Mutating a Minibinder against Molybdopterin-Guanine Dinucleotide Biosynthesis Protein B

The target was molybdopterin-guanine dinucleotide biosynthesis protein B from Paracoccus.

Target sequence: MKVFGVTGQKNSGKTGLTGRLIHEFRARGLSVSAIKHAHCHADIDHEGTDSFHLRAQGAGQVILSTPARWALMTELHAAAEPMLGDLIAQLTPCDLVLIEGYKTAPHPKIECHRPETGRPLLGAGFHIVAVASTGQPQTDLPLLDHDNTSAVADFVWTHAAEVA

Starting binder: NPIARTLQRMLRAAQRKARGVEREVRDLFDRMQRAIDDFRRAARRGDERDMERSVDRFQDAQNEFEDRLERIKRRRRQ

Predicted structure:
Amino acid sequence: MKVFGVTGQKNSGKTGLTGRLIHEFRARGLSVSAIKHAHCHADIDHEGTDSFHLRAQGAGQVILSTPARWALMTELHAAAEPMLGDLIAQLTPCDLVLIEGYKTAPHPKIECHRPETGRPLLGAGFHIVAVASTGQPQTDLPLLDHDNTSAVADFVWTHAAEVA
Amino acid sequence: NPIARTLQRMLRAAQRKARGVEREVRDLFDRMQRAIDDFRRAARRGDERDMERSVDRFQDAQNEFEDRLERIKRRRRQ
């Protein structure tokens, strides 16, 4: 199982690139999973749903199961957030896990960049191994075309880290 | 720590960008510096979760800085 990160500044197009990569790897016959880190207090379910109600009444865990998909929701309360390694271990085996967020974790990442945002590159300290840009930023890292999904996917597959 | 050095460089770049309007964004620079200090403390402890949270707080302040600076520039052009 391989892991690779997609990161970047606000409005750099990272969620769009992650989605294009998922589609591309699936078209290549690979199984792909994703992990996204949100650092705000986000509700996974909506007010008025049965799962929201059960959780609001104090259920520590709620499973929602349908013919199409299922989910487990766990309330942390005062418990620490799971580490990235714990979340990876929860996934069923697949060929590739794409990770959005967890910027300080040591997995290799590509940095999305758009010159029009005017924001600096995150760069060398974040385990970034390439820049995928719509422009030509100054960087010592490999520079890829943000819009060339096939070339970005080739790079990701070659540089993704194996997970034991 | 390379991440801390990167964050410090970004703060210095933001400060250069804000020349002439420092008072209007000083709170955001303070938040960025506090996030760097928090990151350094977390890194010394090996606290990976607090390292990640500190970087998130820095980026939140940086995003707010960029938005506020854009509003300031629009006002001064009018």
């Amino acid at each position: 199982m391989k892991v690779f990160g997609v990161t970047g500044q606000k409005n750099s197009g990272k969620t769009g690139l992650t989605g294009r990569l998922i589609h591309e790897f699936r078209a290549r016959g690979l199984s792909v999973s994703a992990i996204k880190h949100a650092h705000c207090h986000a509700d996974i379910d909506h007010e008025g749903t049965d799962s929201f109600h059960l959780r609001a009444q104090g259920a520590g865990q709620v499973i929602l199961s349908t013919p199409a998909r299922w989910a487990l929701m766990t309330e942390l309360h005062a418990a620490a957030e799971p580490m990235l390694g714990d979340l990876i271990a929860q996934l069923t085996p697949c060929d590739l896990v794409l990770i959005e967020g967890y910027k300080t974790a040591p997995h290799p990442k590509i940095e999305c960049h758009r010159p029009e945002t005017g924001r600096p590159l995150l760069g060398a300290g974040f385990h970034i191994v390439a820049v995928a840009s719509t422009g030509q930023p100054q960087t010592d890292l490999p520079l890829l075309d943000h819009d060339n999904t096939s070339a970005v996917a080739d790079f990701v597959w070659t540089h993704a880290a194996e997970v034991a | 720590n390379p991440i801390a050095r990167t964050l410090q460089r970004m703060l210095r770049a933001a400060q250069r960008k804000a020349r002439g309007v420092e008072r209007e964004v000083r709170d955001l620079f303070d938040r960025m510096q506090r996030a760097i200090d928090d990151f350094r403390r977390a890194a010394r402890r090996g606290d990976e979760r607090d390292m990640e949270r500190s970087v998130d707080r820095f980026q939140d302040a940086q995003n707010e800085f960029e938005d506020r600076l854009e509003r300031i520039k629009r006002r001064r052009r009018q």

All structures and outcomes here were predicted by computer, and none was measured in an assay.

The first design, Q59V/Q62S, changed the binder's third helix. Gln59 had hydrogen-bonded to the target's Lys103 and packed against it, while Gln62 only grazed the target's Gln9. The prediction was essentially unchanged, and the starting binder remained the parent. Val59 gave up the hydrogen bond, and both new side chains made only glancing contact. That bond may have been dispensable, or offset by new contacts such as one from the binder's Asn63 to Gln9.

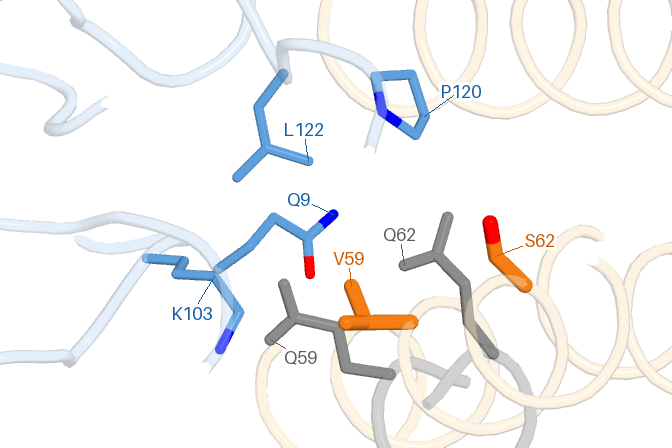
Q59V/Q62S near target Gln9, Lys103, Pro120 and Leu122, with old side chains in gray, new ones in orange and target residues in blue. These views use one predicted model apiece and draw its polar contacts as dashes; the description keeps to bonds found in a majority of the models.

In D60Q/E66F, also on the third helix, the outgoing Asp60 had hydrogen-bonded to the target's His39, and Glu66 had rested against the target's Arg119. This design came out ahead in the prediction and became the parent. Gln60 held no lasting contact, but Phe66 lay against both Arg119 and the neighboring Pro120. An aromatic ring can cover an arginine's flat face and a proline's nonpolar ring, which plausibly explains the gain, although neither mutation was tried alone.

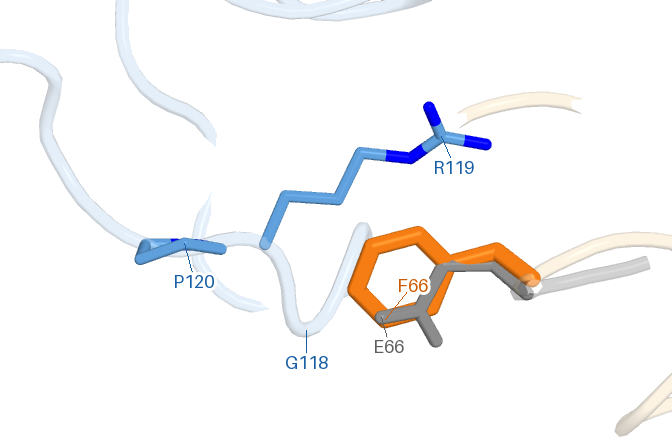
E66F beside target Gly118, Arg119 and Pro120.

E48N/R53Q moved toward the start of that helix, where Glu48 packed against the target's Met83 and Arg53 had no regular partner. The pair was predicted to impair binding and was dropped. Asn48 still met Met83, and Gln53 stayed clear of the target. However, the binder's Arg49 lost both Met83 and its hydrogen bond to the backbone of the target's Glu81, so the cost may have been indirect.

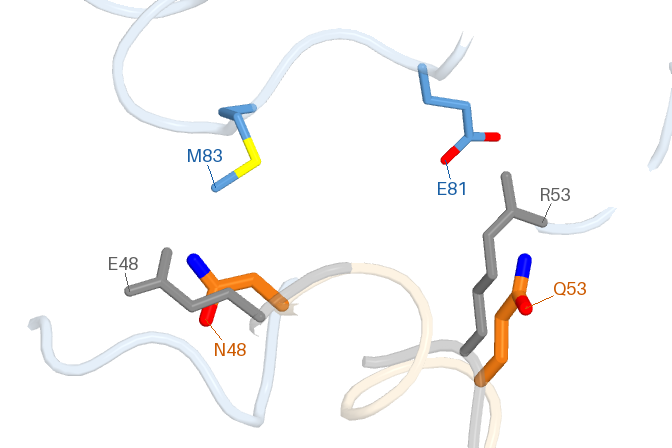
E48N/R53Q with target Glu81 and Met83.

L7I/N63P involved two helices. Leu7, on the first, had brushed the target's Phe126, while Asn63, on the third, had packed against the target's Lys10 and hydrogen-bonded to Arg119. The design fell far behind in the prediction. Ile7 did settle against Phe126, but Pro63 kept neither of the asparagine's partners. Proline lacks the backbone hydrogen that a helix relies on, so it probably disturbed the helix as well as removing a polar contact.

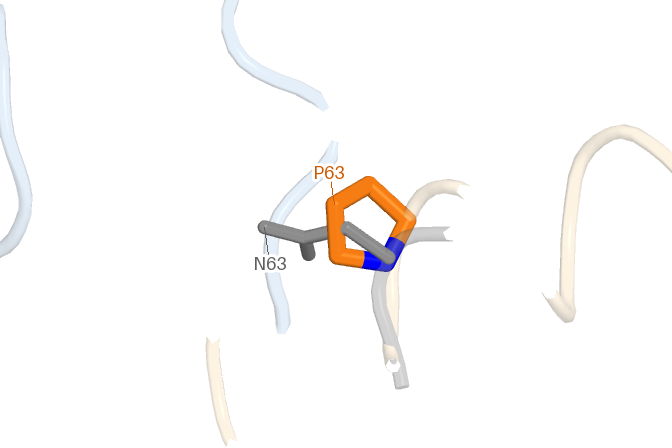
N63P, with the old binder laid onto the new pose and no target residue near enough to draw.

L7W/Q62W put tryptophan at two lightly engaged positions, Leu7 beside the target's Phe126 and Gln62 beside its Gln9 and Pro120. The result was greatly inferior by the score, and the binder could not be placed on the target with confidence. That left no reliable contacts to interpret. One or both rings may have been too large, since light contact does not guarantee spare room.

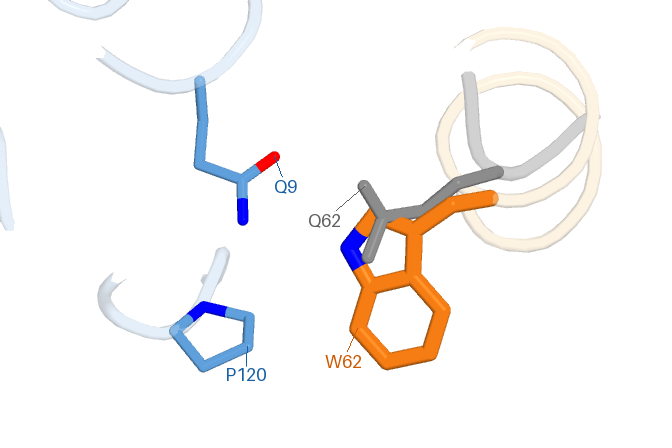
Q62W near target Gln9 and Pro120.

Next came E52Q/F66L. The binder's Glu52 had hydrogen-bonded to the target backbone at Tyr102, Lys103 and Thr104, and to the Thr104 side chain, while Phe66 covered Arg119 and Pro120. This combination came out behind in the prediction. Gln52 kept most of the network but lost the bond to Tyr102, and Leu66 reached only Arg119. A carboxylate accepts hydrogen bonds through both oxygens, so it may fit this loop better than an amide does, but the missing ring could also have mattered.

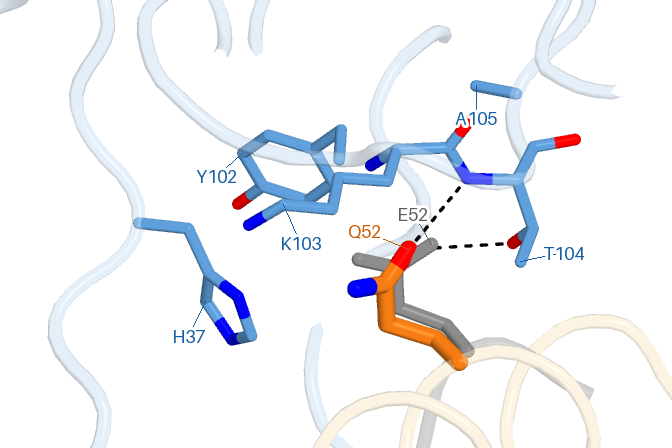
E52Q among target His37, Tyr102, Lys103, Thr104 and Ala105.

Q59Y/Q62I returned to the two glutamines. In the parent, Gln59 hydrogen-bonded to the target's Gln9 and Lys103, and Gln62 skimmed Gln9 and Pro120. The mutations were predicted to be damaging. Tyr59 nevertheless packed against the target's Lys103, Leu122 and Phe126 and bonded to the Leu122 backbone, while Ile62 had no stable contact. The binder's Thr6 lost Phe126 and its Met10 lost Leu122, suggesting that the tyrosine took over surface the first helix had already been using.

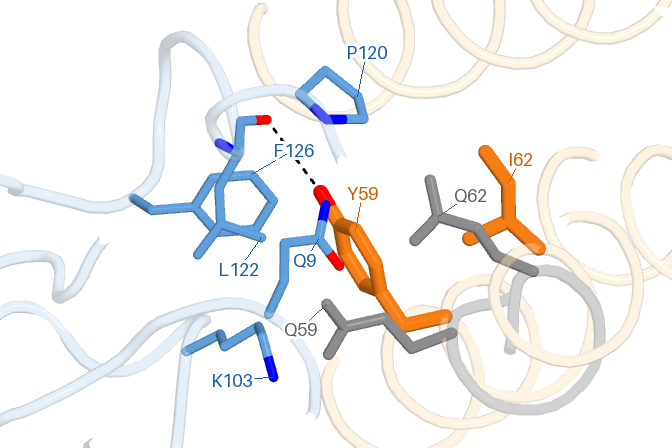
Q59Y/Q62I with target Gln9, Lys103, Pro120, Leu122 and Phe126.

M10L/M51K replaced two binder methionines. Met10, on the first helix, had packed against the target's Pro120 and Leu122, and Met51, on the third, had only just reached Thr104. The design was superior by the score and took over as the parent, now carrying four mutations. Leu10 kept Pro120 but left Leu122, and Lys51 remained marginal. Meanwhile the binder's Arg9 formed hydrogen bonds to the backbone of the target's Leu121 and Leu122. The shorter leucine may have let this arginine approach the loop, though a contribution from Lys51 could not be excluded.

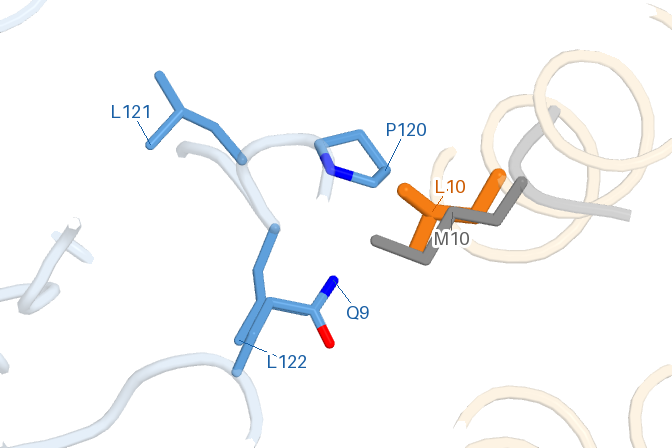
M10L beside target Gln9, Pro120, Leu121 and Leu122.

R49L/F66Y changed both ends of the third helix's contact surface. Arg49 had lain against the target's Ala80 and Met83 and bonded to the Glu81 backbone, and Phe66 in this parent rested on Arg119. The pair was predicted to be tolerated, with no clear gain, so the parent stayed. Leu49 retained only Met83, Tyr66 kept Arg119, and the binder's Lys17 picked up a bond to the backbone of the target's Gly118. Either aromatic ring seemed to serve at 66, and the polar contact of Arg49 appeared replaceable.

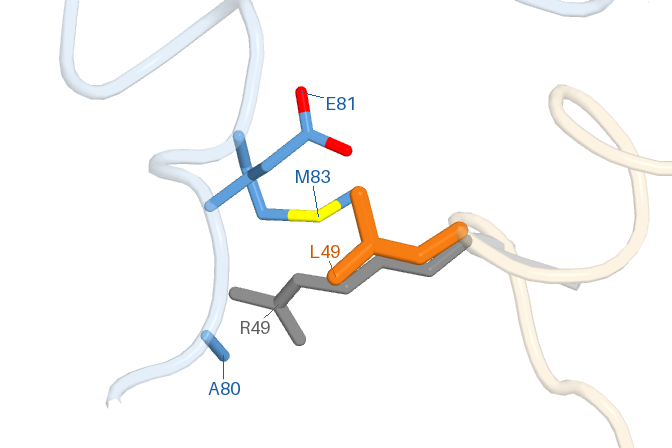
R49L with target Ala80, Glu81 and Met83.

E52Q/Q62N brought back glutamine at 52 with a different companion. Glu52 had packed against the target's His37 and Tyr102 besides bonding to the loop, and Gln62 remained on the fringe of Gln9 and Pro120. The design finished about level in the prediction and was not adopted. Gln52 lost His37 and the Tyr102 backbone bond but held on to Lys103 and Thr104, while Asn62 made only faint contact. Glutamine could apparently stand in for glutamate in this setting, and the contacts did not show why the losses went unpenalized.

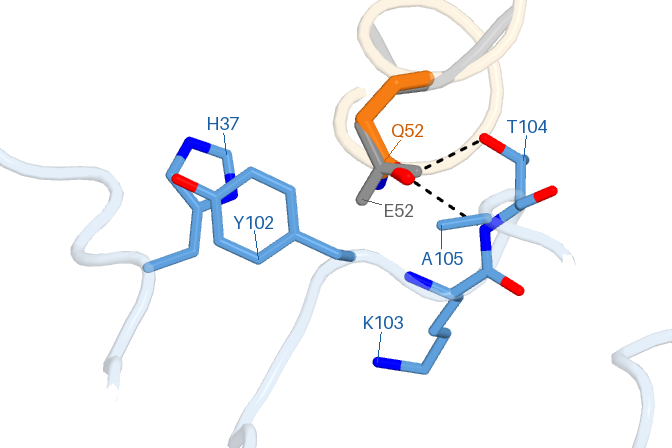
E52Q next to target His37, Tyr102, Lys103, Thr104 and Ala105.

In K17Y/F66D, the original Lys17 on the first helix had grazed the target's Gly118, and Phe66 had covered Arg119. These mutations were predicted to impair binding severely. Tyr17 was just as peripheral as the lysine, and Asp66 formed a salt bridge with Arg119. An exposed charge pair competes with water and may have been a poor trade for ring packing. That reading agreed with the earlier move from glutamate to phenylalanine, although Tyr17 may have shared the cost.

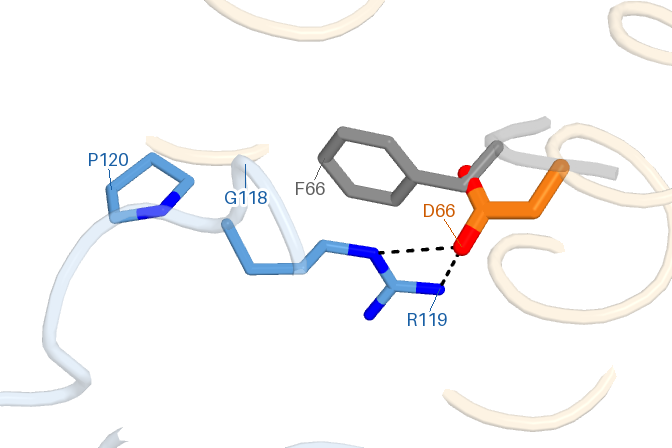
F66D beside target Gly118, Arg119 and Pro120.

V25L/Q59E altered Val25, on the second helix and without a steady target contact, and Gln59, which was hydrogen-bonded to the target's Lys103. Predicted binding hardly moved, and the parent was retained. Leu25 stayed out of the interface, while Glu59 formed a salt bridge with Lys103. With valine and glutamate both accommodated at 59, the exact way of meeting this lysine seemed to matter little.

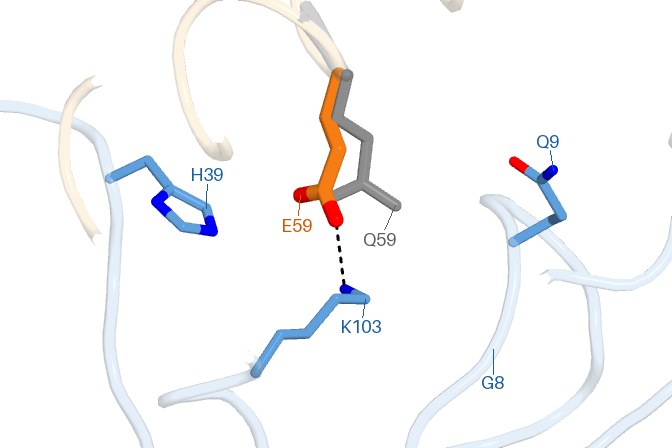
Q59E with target Gly8, Gln9, His39 and Lys103.

I3L/E52Q changed the binder on two sides of the target's Thr104. Ile3, on the first helix, had packed against Thr104 and Phe126, and Glu52 had supplied its hydrogen bonds to the loop. The design was inferior by the score. Leu3 kept the isoleucine's partners and added the target's Gly125, while Gln52 again lost His37 and the Tyr102 backbone bond. Glutamine at 52 had now appeared in one level design and two poorer ones, so it looked at best neutral, with the outcome perhaps depending on the accompanying mutation.

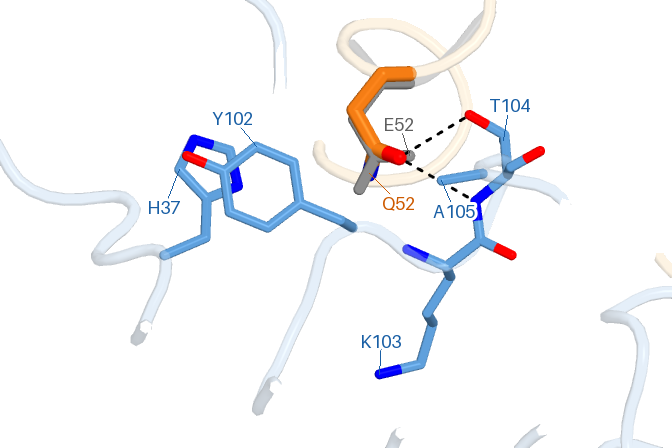
E52Q alongside target His37, Tyr102, Lys103, Thr104 and Ala105.

E52I/V55M replaced the same glutamate, bonded along the loop from Tyr102 to Thr104, together with the binder's Val55, which had nestled against the target's Lys103, Thr104 and Phe126. The pair was predicted to weaken binding. Ile52 made no hydrogen bonds and only brushed the target, and Met55 kept Thr104 and Phe126 but lost Lys103. Leaving the loop's polar groups without a partner was the likely cost, possibly compounded by the longer side chain at 55.

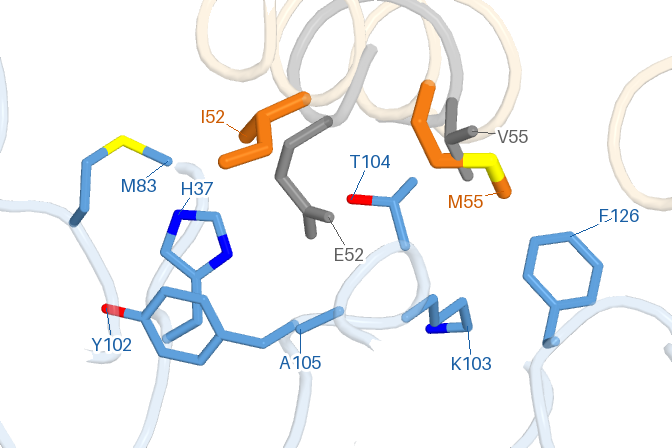
E52I/V55M among target His37, Met83, Tyr102, Lys103, Thr104 and Phe126.

R9K/E48F changed the binder's Arg9, which bonded to the backbone of the target's Leu121 and Leu122, and its Glu48, which rested on Met83. This design came out far behind in the prediction. Phe48 packed against both Met83 and Tyr102, but Lys9 found no lasting partner. Lysine keeps the positive charge yet lacks arginine's broad, flat set of hydrogen-bond donors, which probably mattered here. Phe48 may have contributed too, since the other design that replaced Glu48 had also lost ground.

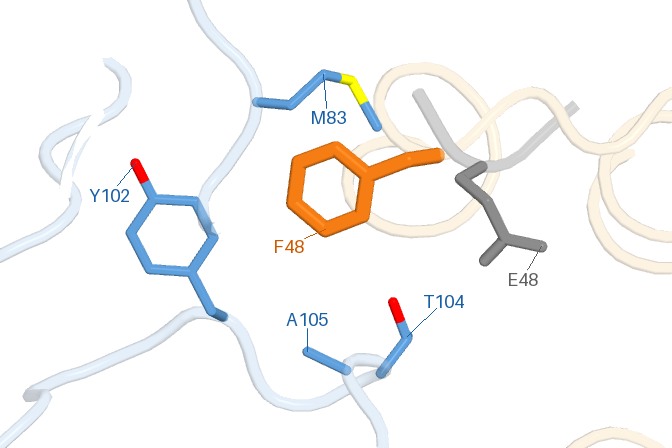
E48F near target Met83, Tyr102, Thr104 and Ala105.

The best design overall carried D60Q/E66F and M10L/M51K. It came out far ahead of the starting binder in the prediction, with a confidently modelled interface.

Final binder: NPIARTLQRLLRAAQRKARGVEREVRDLFDRMQRAIDDFRRAARRGDERDKERSVDRFQQAQNEFFDRLERIKRRRRQ

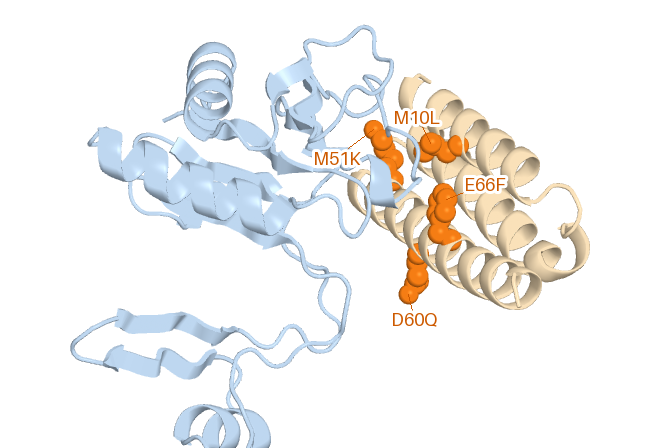
The final complex, with the target in pale blue, the binder in pale orange and the side chains that differ from the start as orange spheres.

Taken together, the predictions favored a binder that paired the backbone of the target's loops with suitable polar side chains. On the binder, that meant glutamate at 52 for Tyr102 through Thr104, with glutamine a less dependable substitute, and arginine at 9 for Leu121 and Leu122. They favored an aromatic ring at 66 against Arg119, leucine at 10 against Pro120, and the compact Ile3, Thr6 and Val55 around Phe126. The binder's Glu48 and Arg49 covered the target's Met83, its Asp56 met His39, and its Asn63 and Asp67 held Lys10. Positions 49, 59 and 62 accepted some modest changes.

The predictions argued against proline within the third helix, a purely nonpolar residue at 52, lysine at 9, aspartate at 66, and bulky rings at 7, 59 or 62. Because every mutation came with a partner, these preferences remained inferences. Added packing or a new salt bridge was no assurance of better predicted binding, especially when an existing contact was given up for it.